The target is TusB, a sulfurtransferase complex subunit from Nitrospirota.

Target sequence: MKILHIIRREEDNIIHEVIDHDRAVGDVSVLLIQDGVLSRFNANGEIFASINDVLARGINVQYELIDYPSMCQLIVEHDKVVVW

Starting nanobody, numbered sequentially along the chain: QVQLVESVGGLVQPGDSLRLSCAASGPTSRIYRMAWFRQVPGKEREFVSHIYRSGIPKYADSVEGRFTISRDSAKRTVYLQMNTLAPEDTAAYYCAARTTFAGKATSEENYDSWGQGTLVTVSS

This is the structural model for those sequences.
């Protein structure tokens, strides 16, 4: 089971707990958009960030940066999507 | 189908450098990610390095600081510069590509195209 977490705001404890629970039952990917790109995730996971939102905020991140067409493909590839 | 062709490897001495290349052909615009894996006979194939479509490189801990992954401007050829080679780096090196986004980049099952493998031997 492939689960995508889309994070639109800075990460908190609840988001971490739900992601950790989902990792026990499936393959988890994380997509950071809007203010979610300011979150701090372990770089060793499958973490993607919106290139537009990163550039708009003038920050440097070690996540994979993807555009809107690629975000659409990422969403289609997952069985479950959770939006925060 | 994407096809991948690795360069010829080699036999080198400890401390030497070697550069591998992997040329992709076919529907290469669909390639999302390219990676290098390696396999010592009798062991599982292990992740070495990958490069995001954005150009950001990632490395296994065992090679970070010694190996550098890069690609050409057309994103059809990926390179692995291997410096300060040691006997433990002896393995068959495989180039891999994937067209999908989901699944861990370090897991070989998530790559849909593979090269034939090229042997790198570091003398002991």
């Amino acid at each position: 089971m492939k689960i995508l977490h889309i994070i639109r705001r800075e990460e908190d404890n609840i988001i971490h707990e739900v992601i950790d629970h989902d990792r026990a039952v499936g393959d988890v990917s994380v997509l950071l958009i809007q203010d979610g790109v300011l979150s701090r995730f372990n770089a060793n996971g499958e973490i993607f960030a919106s290139i537009n939102d990163v550039l708009a905020r003038g920050i440097n991140v070690q996540y994979e940066l993807i555009d809107y067409p690629s975000m659409c493909q990422l969403i289609v590839e997952h069985d479950k999507v959770v939006v925060w | 189908q994407v096809q991948l062709v690795e360069s010829v490897g080699g036999l080198v001495q400890p401390g030497d450098s070697l550069r591998l290349s992997c040329a992709a052909s076919g529907p290469t615009s669909r390639i999302y990610r390219m990676a290098w894996f390696r396999q010592v006979p009798g062991k599982e194939r292990e992740f070495v390095s990958h490069i995001y479509r954005s150009g950001i490189p990632k490395y296994a801990d065992s090679v970070e600081g010694r190996f550098t992954i890069s690609r050409d401007s057309a994103k059809r050829t990926v390179y692995l510069q291997m410096n300060t080679l040691a006997p433990e780096d002896t393995a068959a090196y495989y180039c891999a590509a994937r067209t999908t986004f989901a699944g861990k980049a370090t897991s070989e099952e998530n790559y849909d195209s593979w090269g034939q493998g090229t042997l790198v031997t570091v003398s002991s």

All structures and binding effects described here are computed, and none has been measured.

The first mutant, T100D+F101R, is a far poorer predicted binder than the starting design. In the starting CDR3, T100 rests against the target's E77, while F101 lies along helix residues S70, Q73, L74 and E77 and makes a backbone hydrogen bond to E77. The mutant cannot be placed reliably. An acid beside E77 and a charge against L74 could each be responsible, so the starting sequence remains the working design.

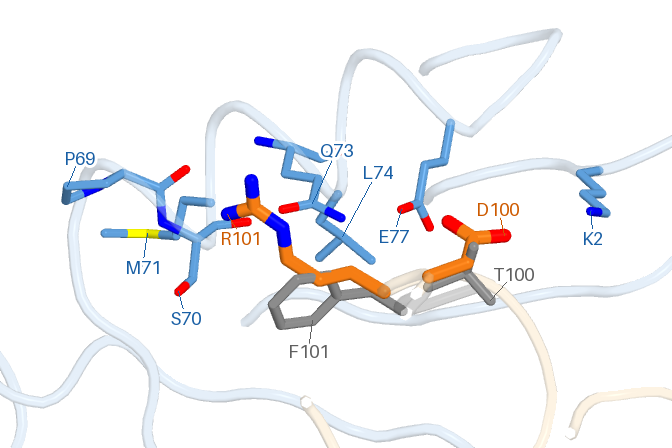
T100D+F101R overlaid on the earlier pose near target Q73, L74 and E77, with old side chains gray, new ones orange and target residues blue. Only one of the repeated predictions is pictured each time, with dashes for its possible hydrogen bonds; only those that persist from model to model count as bonds in the text.

S54I+I56V, in CDR2, is predicted to be neutral. S54 has no lasting contact, whereas I54 reaches the target's L65, and V56 settles against Q62, which I56 only grazes. The added packing brings no evident gain, and neither replacement is kept.

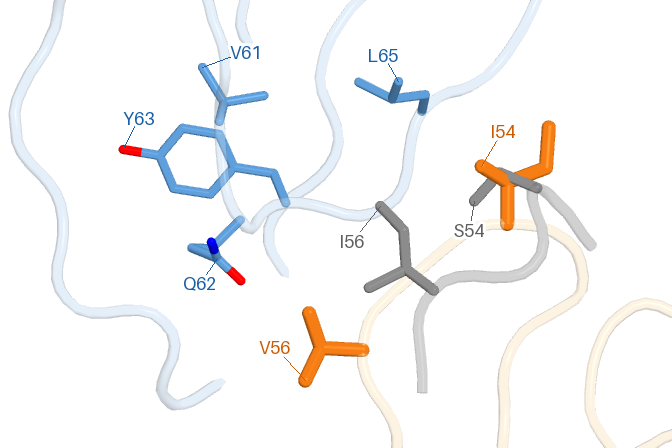
S54I+I56V with target Q62, Y63 and L65.

F101L+A105L, in CDR3, leaves predicted binding about the same. L101 meets the target's F48, Q73 and L74 and preserves the backbone bond to E77, suggesting that this site does not require a ring. L105 keeps the backbone bond to target E46 and adds packing there. Elsewhere, binder I56 gains contact with Q62 and binder Y32 loses its packing against E64. The working design stands.

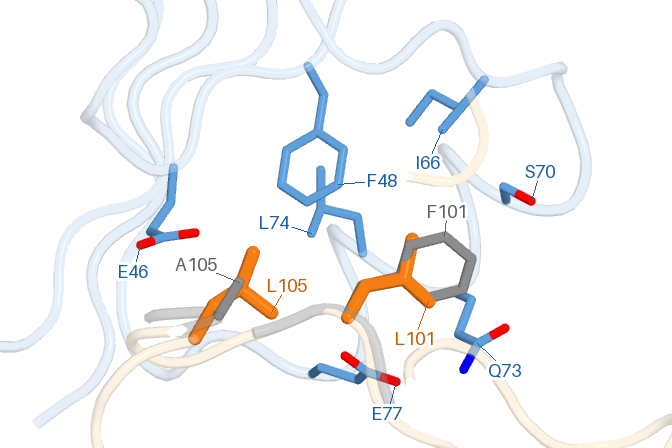
F101L+A105L with target E46, F48, L74 and E77.

Y32I+K104R is computed to be favorable. In CDR1, Y32 lies against the target's F48 and E64 and hydrogen-bonds to E64, while I32 merely brushes E64. Position 104 in CDR3 skims target E46 as either lysine or arginine. These contacts do not explain the gain, but they suggest the tyrosine is dispensable. This mutant becomes the working design.

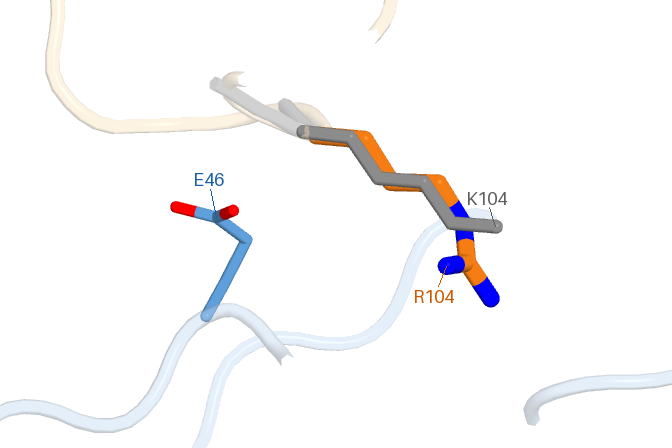
K104R beside target E46.

With K58R+F101Y, the predicted effect is neutral. F101 now sits among the target's F48, I66, S70, Q73, L74 and E77. Tyrosine keeps most of that packing and the backbone bond, and adds a hydrogen bond to S70. In CDR2, R58 extends the faint contact with target A43 to N44 and Q62. The site seems to tolerate a hydroxyl on the ring, but the pair is not carried forward.

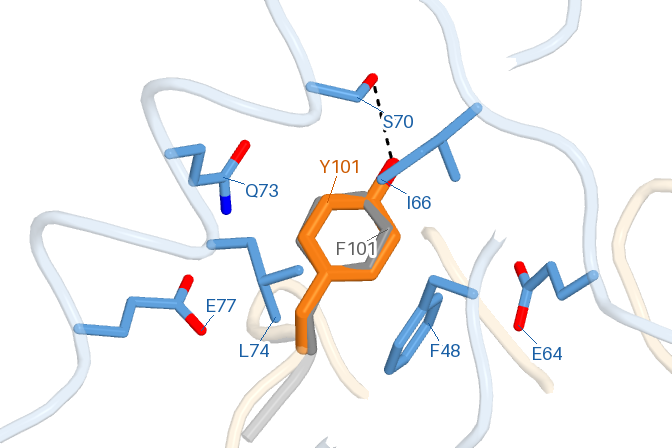
F101Y with target F48, I66, S70 and L74.

Y52R+F101H+G103S is predicted to destabilize the complex severely, and is dropped. In the working design, Y52 of CDR2 leans on the target's Y63 and E64, F101 covers the patch around F48 and L74, and G103 passes lightly by S29 and E46. The mutant has no dependable binding arrangement. Histidine may be too polar for that patch, or serine may disturb the CDR3 turn, but neither can be separated from the change at 52.

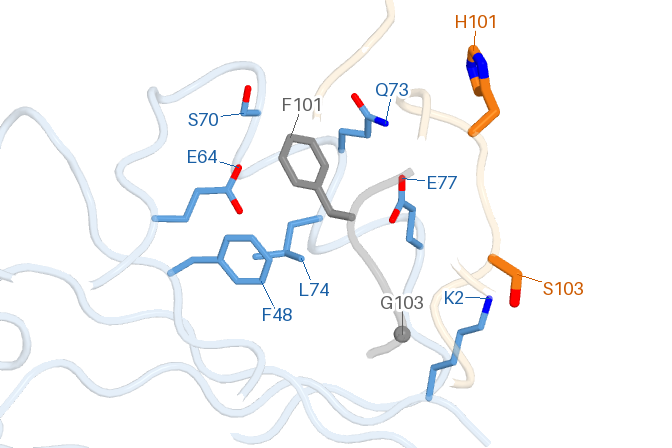
F101H and G103S overlaid on the earlier pose near target F48, L74 and E77.

R33K+Y52A+S54D is a better predicted binder. In CDR1, R33 forms salt bridges with the target's E46 and E64, and K33 retains the one to E64. A52 still touches E64 but gives up Y63, while D54 makes a new hydrogen bond to the backbone of target L65. Binder F101 also loses its packing against E77. A carboxylate is a good partner for an exposed backbone NH on a strand, though the gain belongs to the replacements together. All three enter the working design.

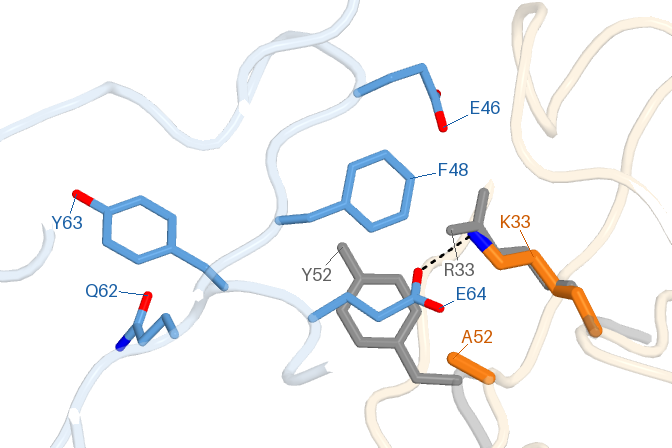
R33K and Y52A with target E46, Y63 and E64.

D54P+A102L+R104N is far inferior by the score and is discarded. Beforehand, D54 bonds to the target's L65 backbone, A102 fits against K2 and H78 with its own backbone bonded to E77, and R104 grazes E46. No trustworthy placement emerges for the mutant. Proline cannot reproduce the aspartate's hydrogen bond, and leucine may overfill the space that alanine occupies.

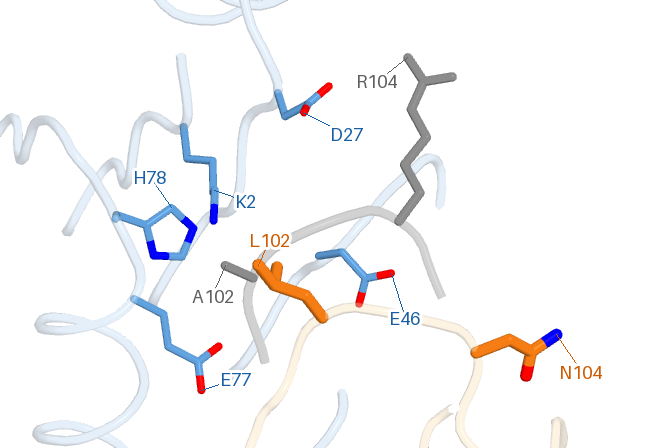
A102L and R104N with target K2, E46, E77 and H78.

K58R+S107R makes no appreciable difference to predicted binding. K58 just reaches the target's A43, whereas R58 hydrogen-bonds to the backbone of A43 and Q62. Position 107 in CDR3 stays clear of the target either way. Bonds at the rim may do little more than replace bonds to water, and the working design is unchanged.

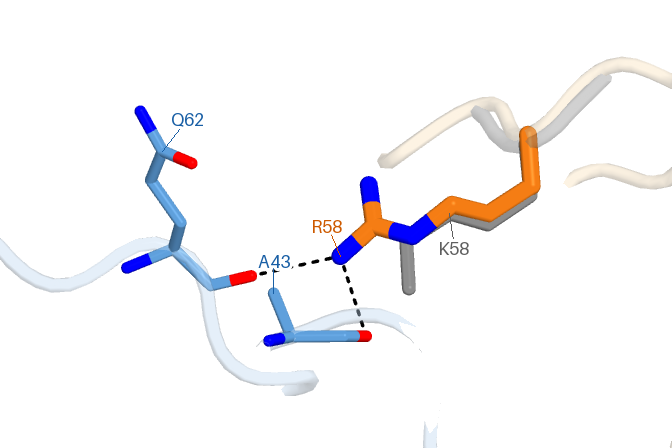
K58R with target A43 and Q62.

A102G+D112Y is predicted to be deleterious. G102 keeps the backbone bond to the target's E77 but loses the alanine's packing against K2 and H78. Position 112 in CDR3 has no sustained contact before or after. The missing methyl group and a looser backbone are plausible causes, although Y112 could affect the loop indirectly. Neither is retained.

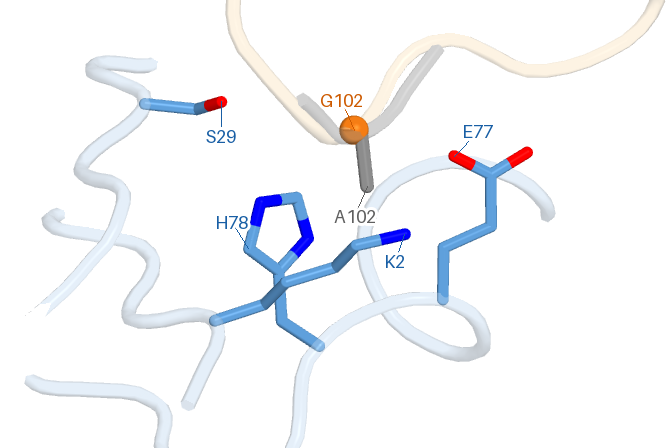
A102G with target K2, E77 and H78.

T100D+G103R is computed to be strongly unfavorable and is set aside. T100 normally lies against the target's E77 and G103 close to E46, but this mutant has no well-defined position on the target. As in the first mutant, aspartate would bring a negative charge next to a glutamate. Arginine at 103 might seem suited to the acidic surroundings, yet the turn may need glycine's conformational freedom.

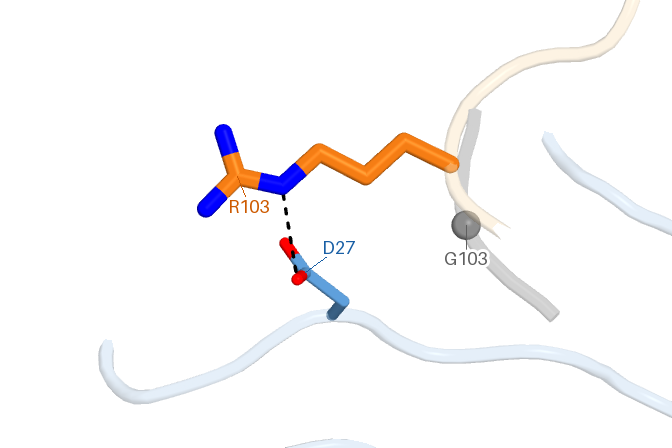
G103R near target D27.

I32Q+F101L is predicted to stabilize the complex. I32 has no persistent contact by now, whereas Q32 hydrogen-bonds to the target's S70 and Q73, whose polar groups suit an amide. L101 sits against F48, S70 and L74, losing the phenylalanine's contact with Q73 but keeping the backbone bond to E77. Binder D54 gains packing against L65, and binder A102 loses K2. The earlier mutant containing F101L is neutral, which points tentatively to glutamine, but the background differs. Both replacements join the working design.

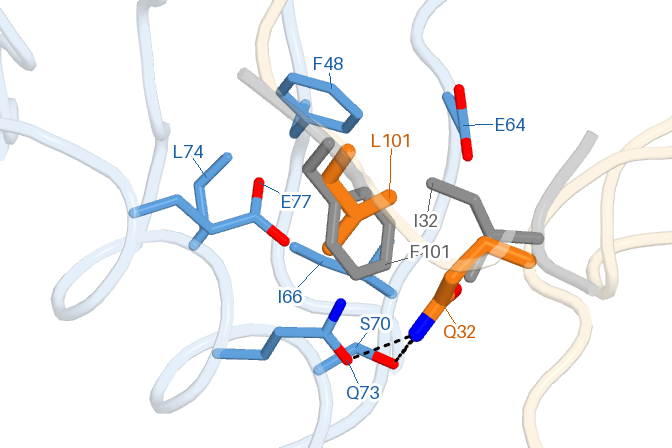
I32Q+F101L with target F48, S70, Q73 and L74.

G103A+R104H is a much poorer predicted binder. A103 skims the target's E46 as glycine does, and H104 makes a backbone bond to E46 where R104 only brushes G45 and E46. Binder L101 gains contact with Q73, but binder Q32 loses its bond to S70. These modest shifts hardly explain so large a loss; strain in the turn without its glycine is one possibility. The working design stays.

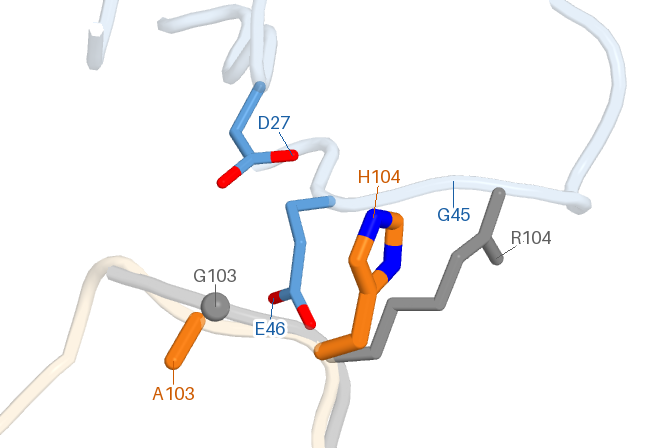
G103A+R104H with target D27, G45 and E46.

Q32S+D54I+L101S is predicted to be highly deleterious, and is not kept. It alters the side chains that bond to the target's S70 and Q73, bond to the L65 backbone, and cover F48 and L74, respectively. Its placement is too uncertain to read contacts from. Serine is probably too short to substitute for glutamine and too small and polar to substitute for leucine. Isoleucine at 54 is tolerated earlier, but here it displaces a hydrogen bond.

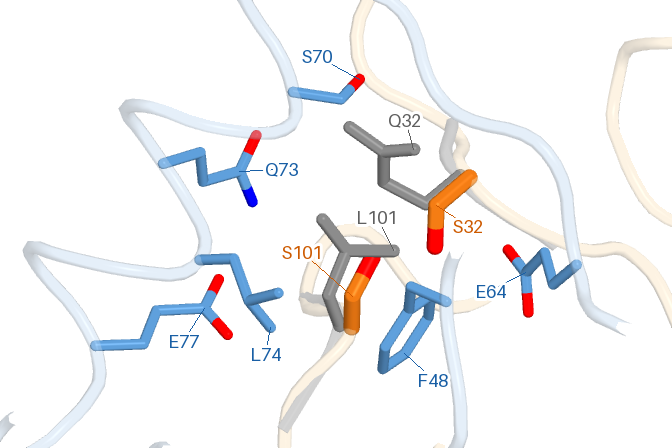
Q32S and L101S overlaid on the earlier pose near target F48, S70, Q73 and L74.

R30S+K58R is equivalent to the working design by the score. Position 30 in CDR1 stays off the target with either residue. K58 has a glancing contact with target Q62, and R58 holds none, so the arginine's earlier backbone bonds do not recur. Both positions appear peripheral, and nothing is carried forward.

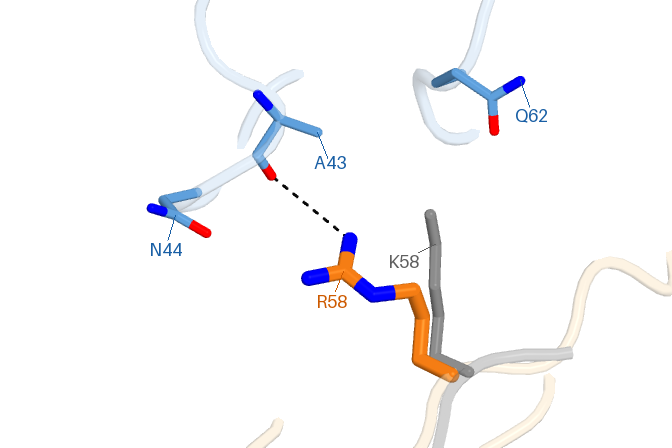
K58R near target A43, N44 and Q62.

Q32F+T100N is computed to be unfavorable. F32 trades the hydrogen bonds to the target's S70 and Q73 for packing against I66 and S70. N100 only grazes Q73 and E77, where threonine sits firmly against E77. Binder D54 loses its packing against L65, and binder A102 shifts from packing against E77 to K2. Weaker engagement of the helix may account for the loss, and the pair is rejected.

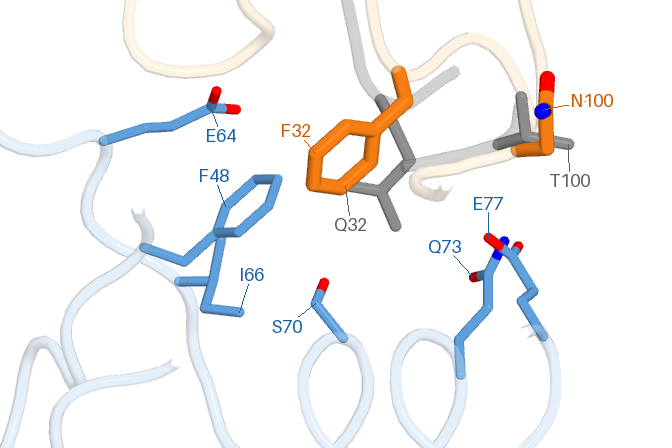
Q32F+T100N with target I66, S70, Q73 and E77.

A102V+G103F is predicted to destabilize the complex greatly. A102 both touches the target's E77 and bonds to it through the backbone, with G103 lying near E46. The mutant finds no convincing fit. A branched side chain followed by a bulky ring probably crowds or reshapes this turn, so the working design keeps alanine and glycine.

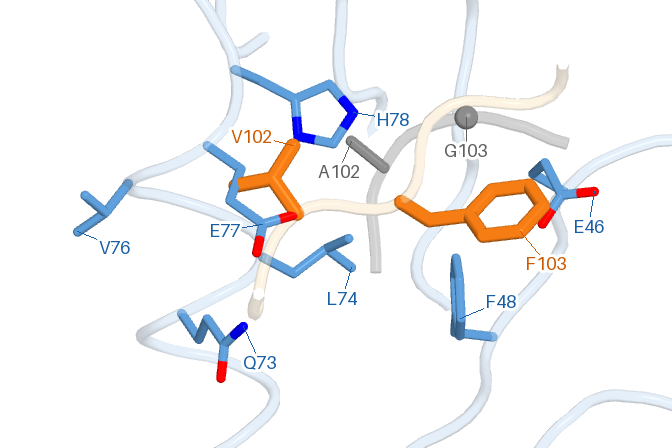
A102V+G103F overlaid on the earlier pose near target E46, E77 and H78.

Q32T+K33H+I56F is predicted to be neutral. T32 gives up the bonds to the target's S70 and Q73 and scarcely reaches Q73, and H33 turns the salt bridge with E64 into a hydrogen bond. Meanwhile F56 spreads across Q62, Y63 and E64, where I56 only brushes Y63, and binder L101 gains Q73. The new packing may offset the weaker polar contacts, but the mutant is not adopted.

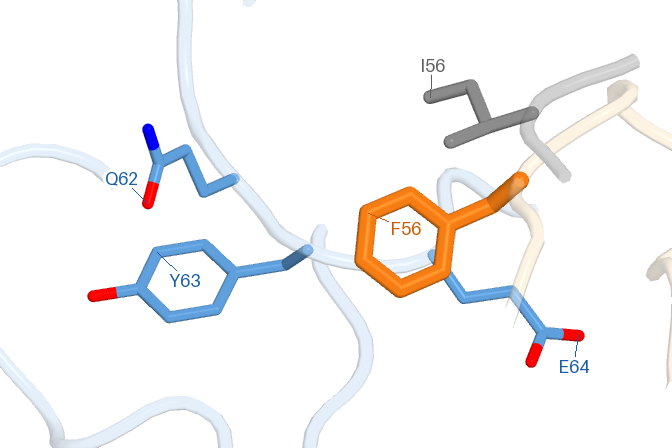
I56F with target Q62, Y63 and E64.

The best design overall is therefore the one reached with I32Q+F101L, which differs from the start by Y32Q+R33K+Y52A+S54D+F101L+K104R. It is a far better predicted binder than the starting nanobody, with moderate confidence in its modelled interface.

Final sequence: QVQLVESVGGLVQPGDSLRLSCAASGPTSRIQKMAWFRQVPGKEREFVSHIARDGIPKYADSVEGRFTISRDSAKRTVYLQMNTLAPEDTAAYYCAARTTLAGRATSEENYDSWGQGTLVTVSS

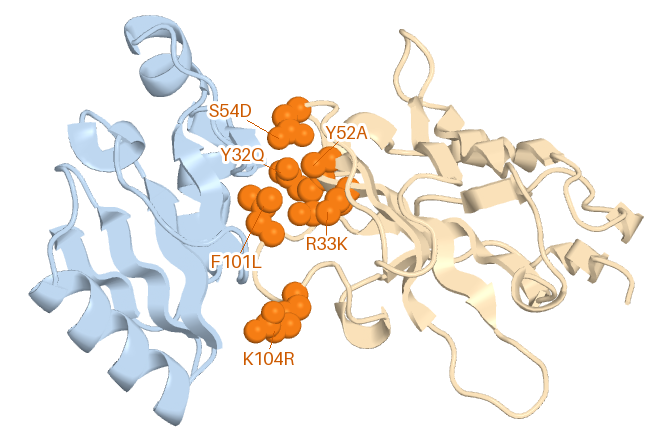
The whole final complex, with the target pale blue, the binder pale orange and side chains that differ from the start as orange spheres.

The predictions favor a binder that holds the target's S70–E77 helix and the neighboring strands together. CDR3 supplies backbone hydrogen bonds from T99 to target Q73, from L101 and A102 to E77, and from A105 to E46. Binder position 101 suits a sizeable hydrophobic side chain against target F48 and L74: leucine, phenylalanine and tyrosine are all accommodated. Around it, the preference is for threonine at 100, alanine at 102 and glycine at 103.

On the helix's polar face, the predictions favor binder Q32 bonding to S70 and Q73, with R53 also bonding to S70. Along the target's E64–L65 strand, they favor a basic or hydrogen-bonding residue at binder position 33 and aspartate at 54 for the L65 backbone, while alanine suffices at 52. Changes at binder positions 30, 56, 58 and 107 show little predicted effect.

The things to avoid are an acid at 100, a charged or small polar residue at 101, a change of size at 102 and any replacement of G103. Each appears only in poorer predicted binders, though always alongside other replacements, so these preferences are inferred from recurring patterns.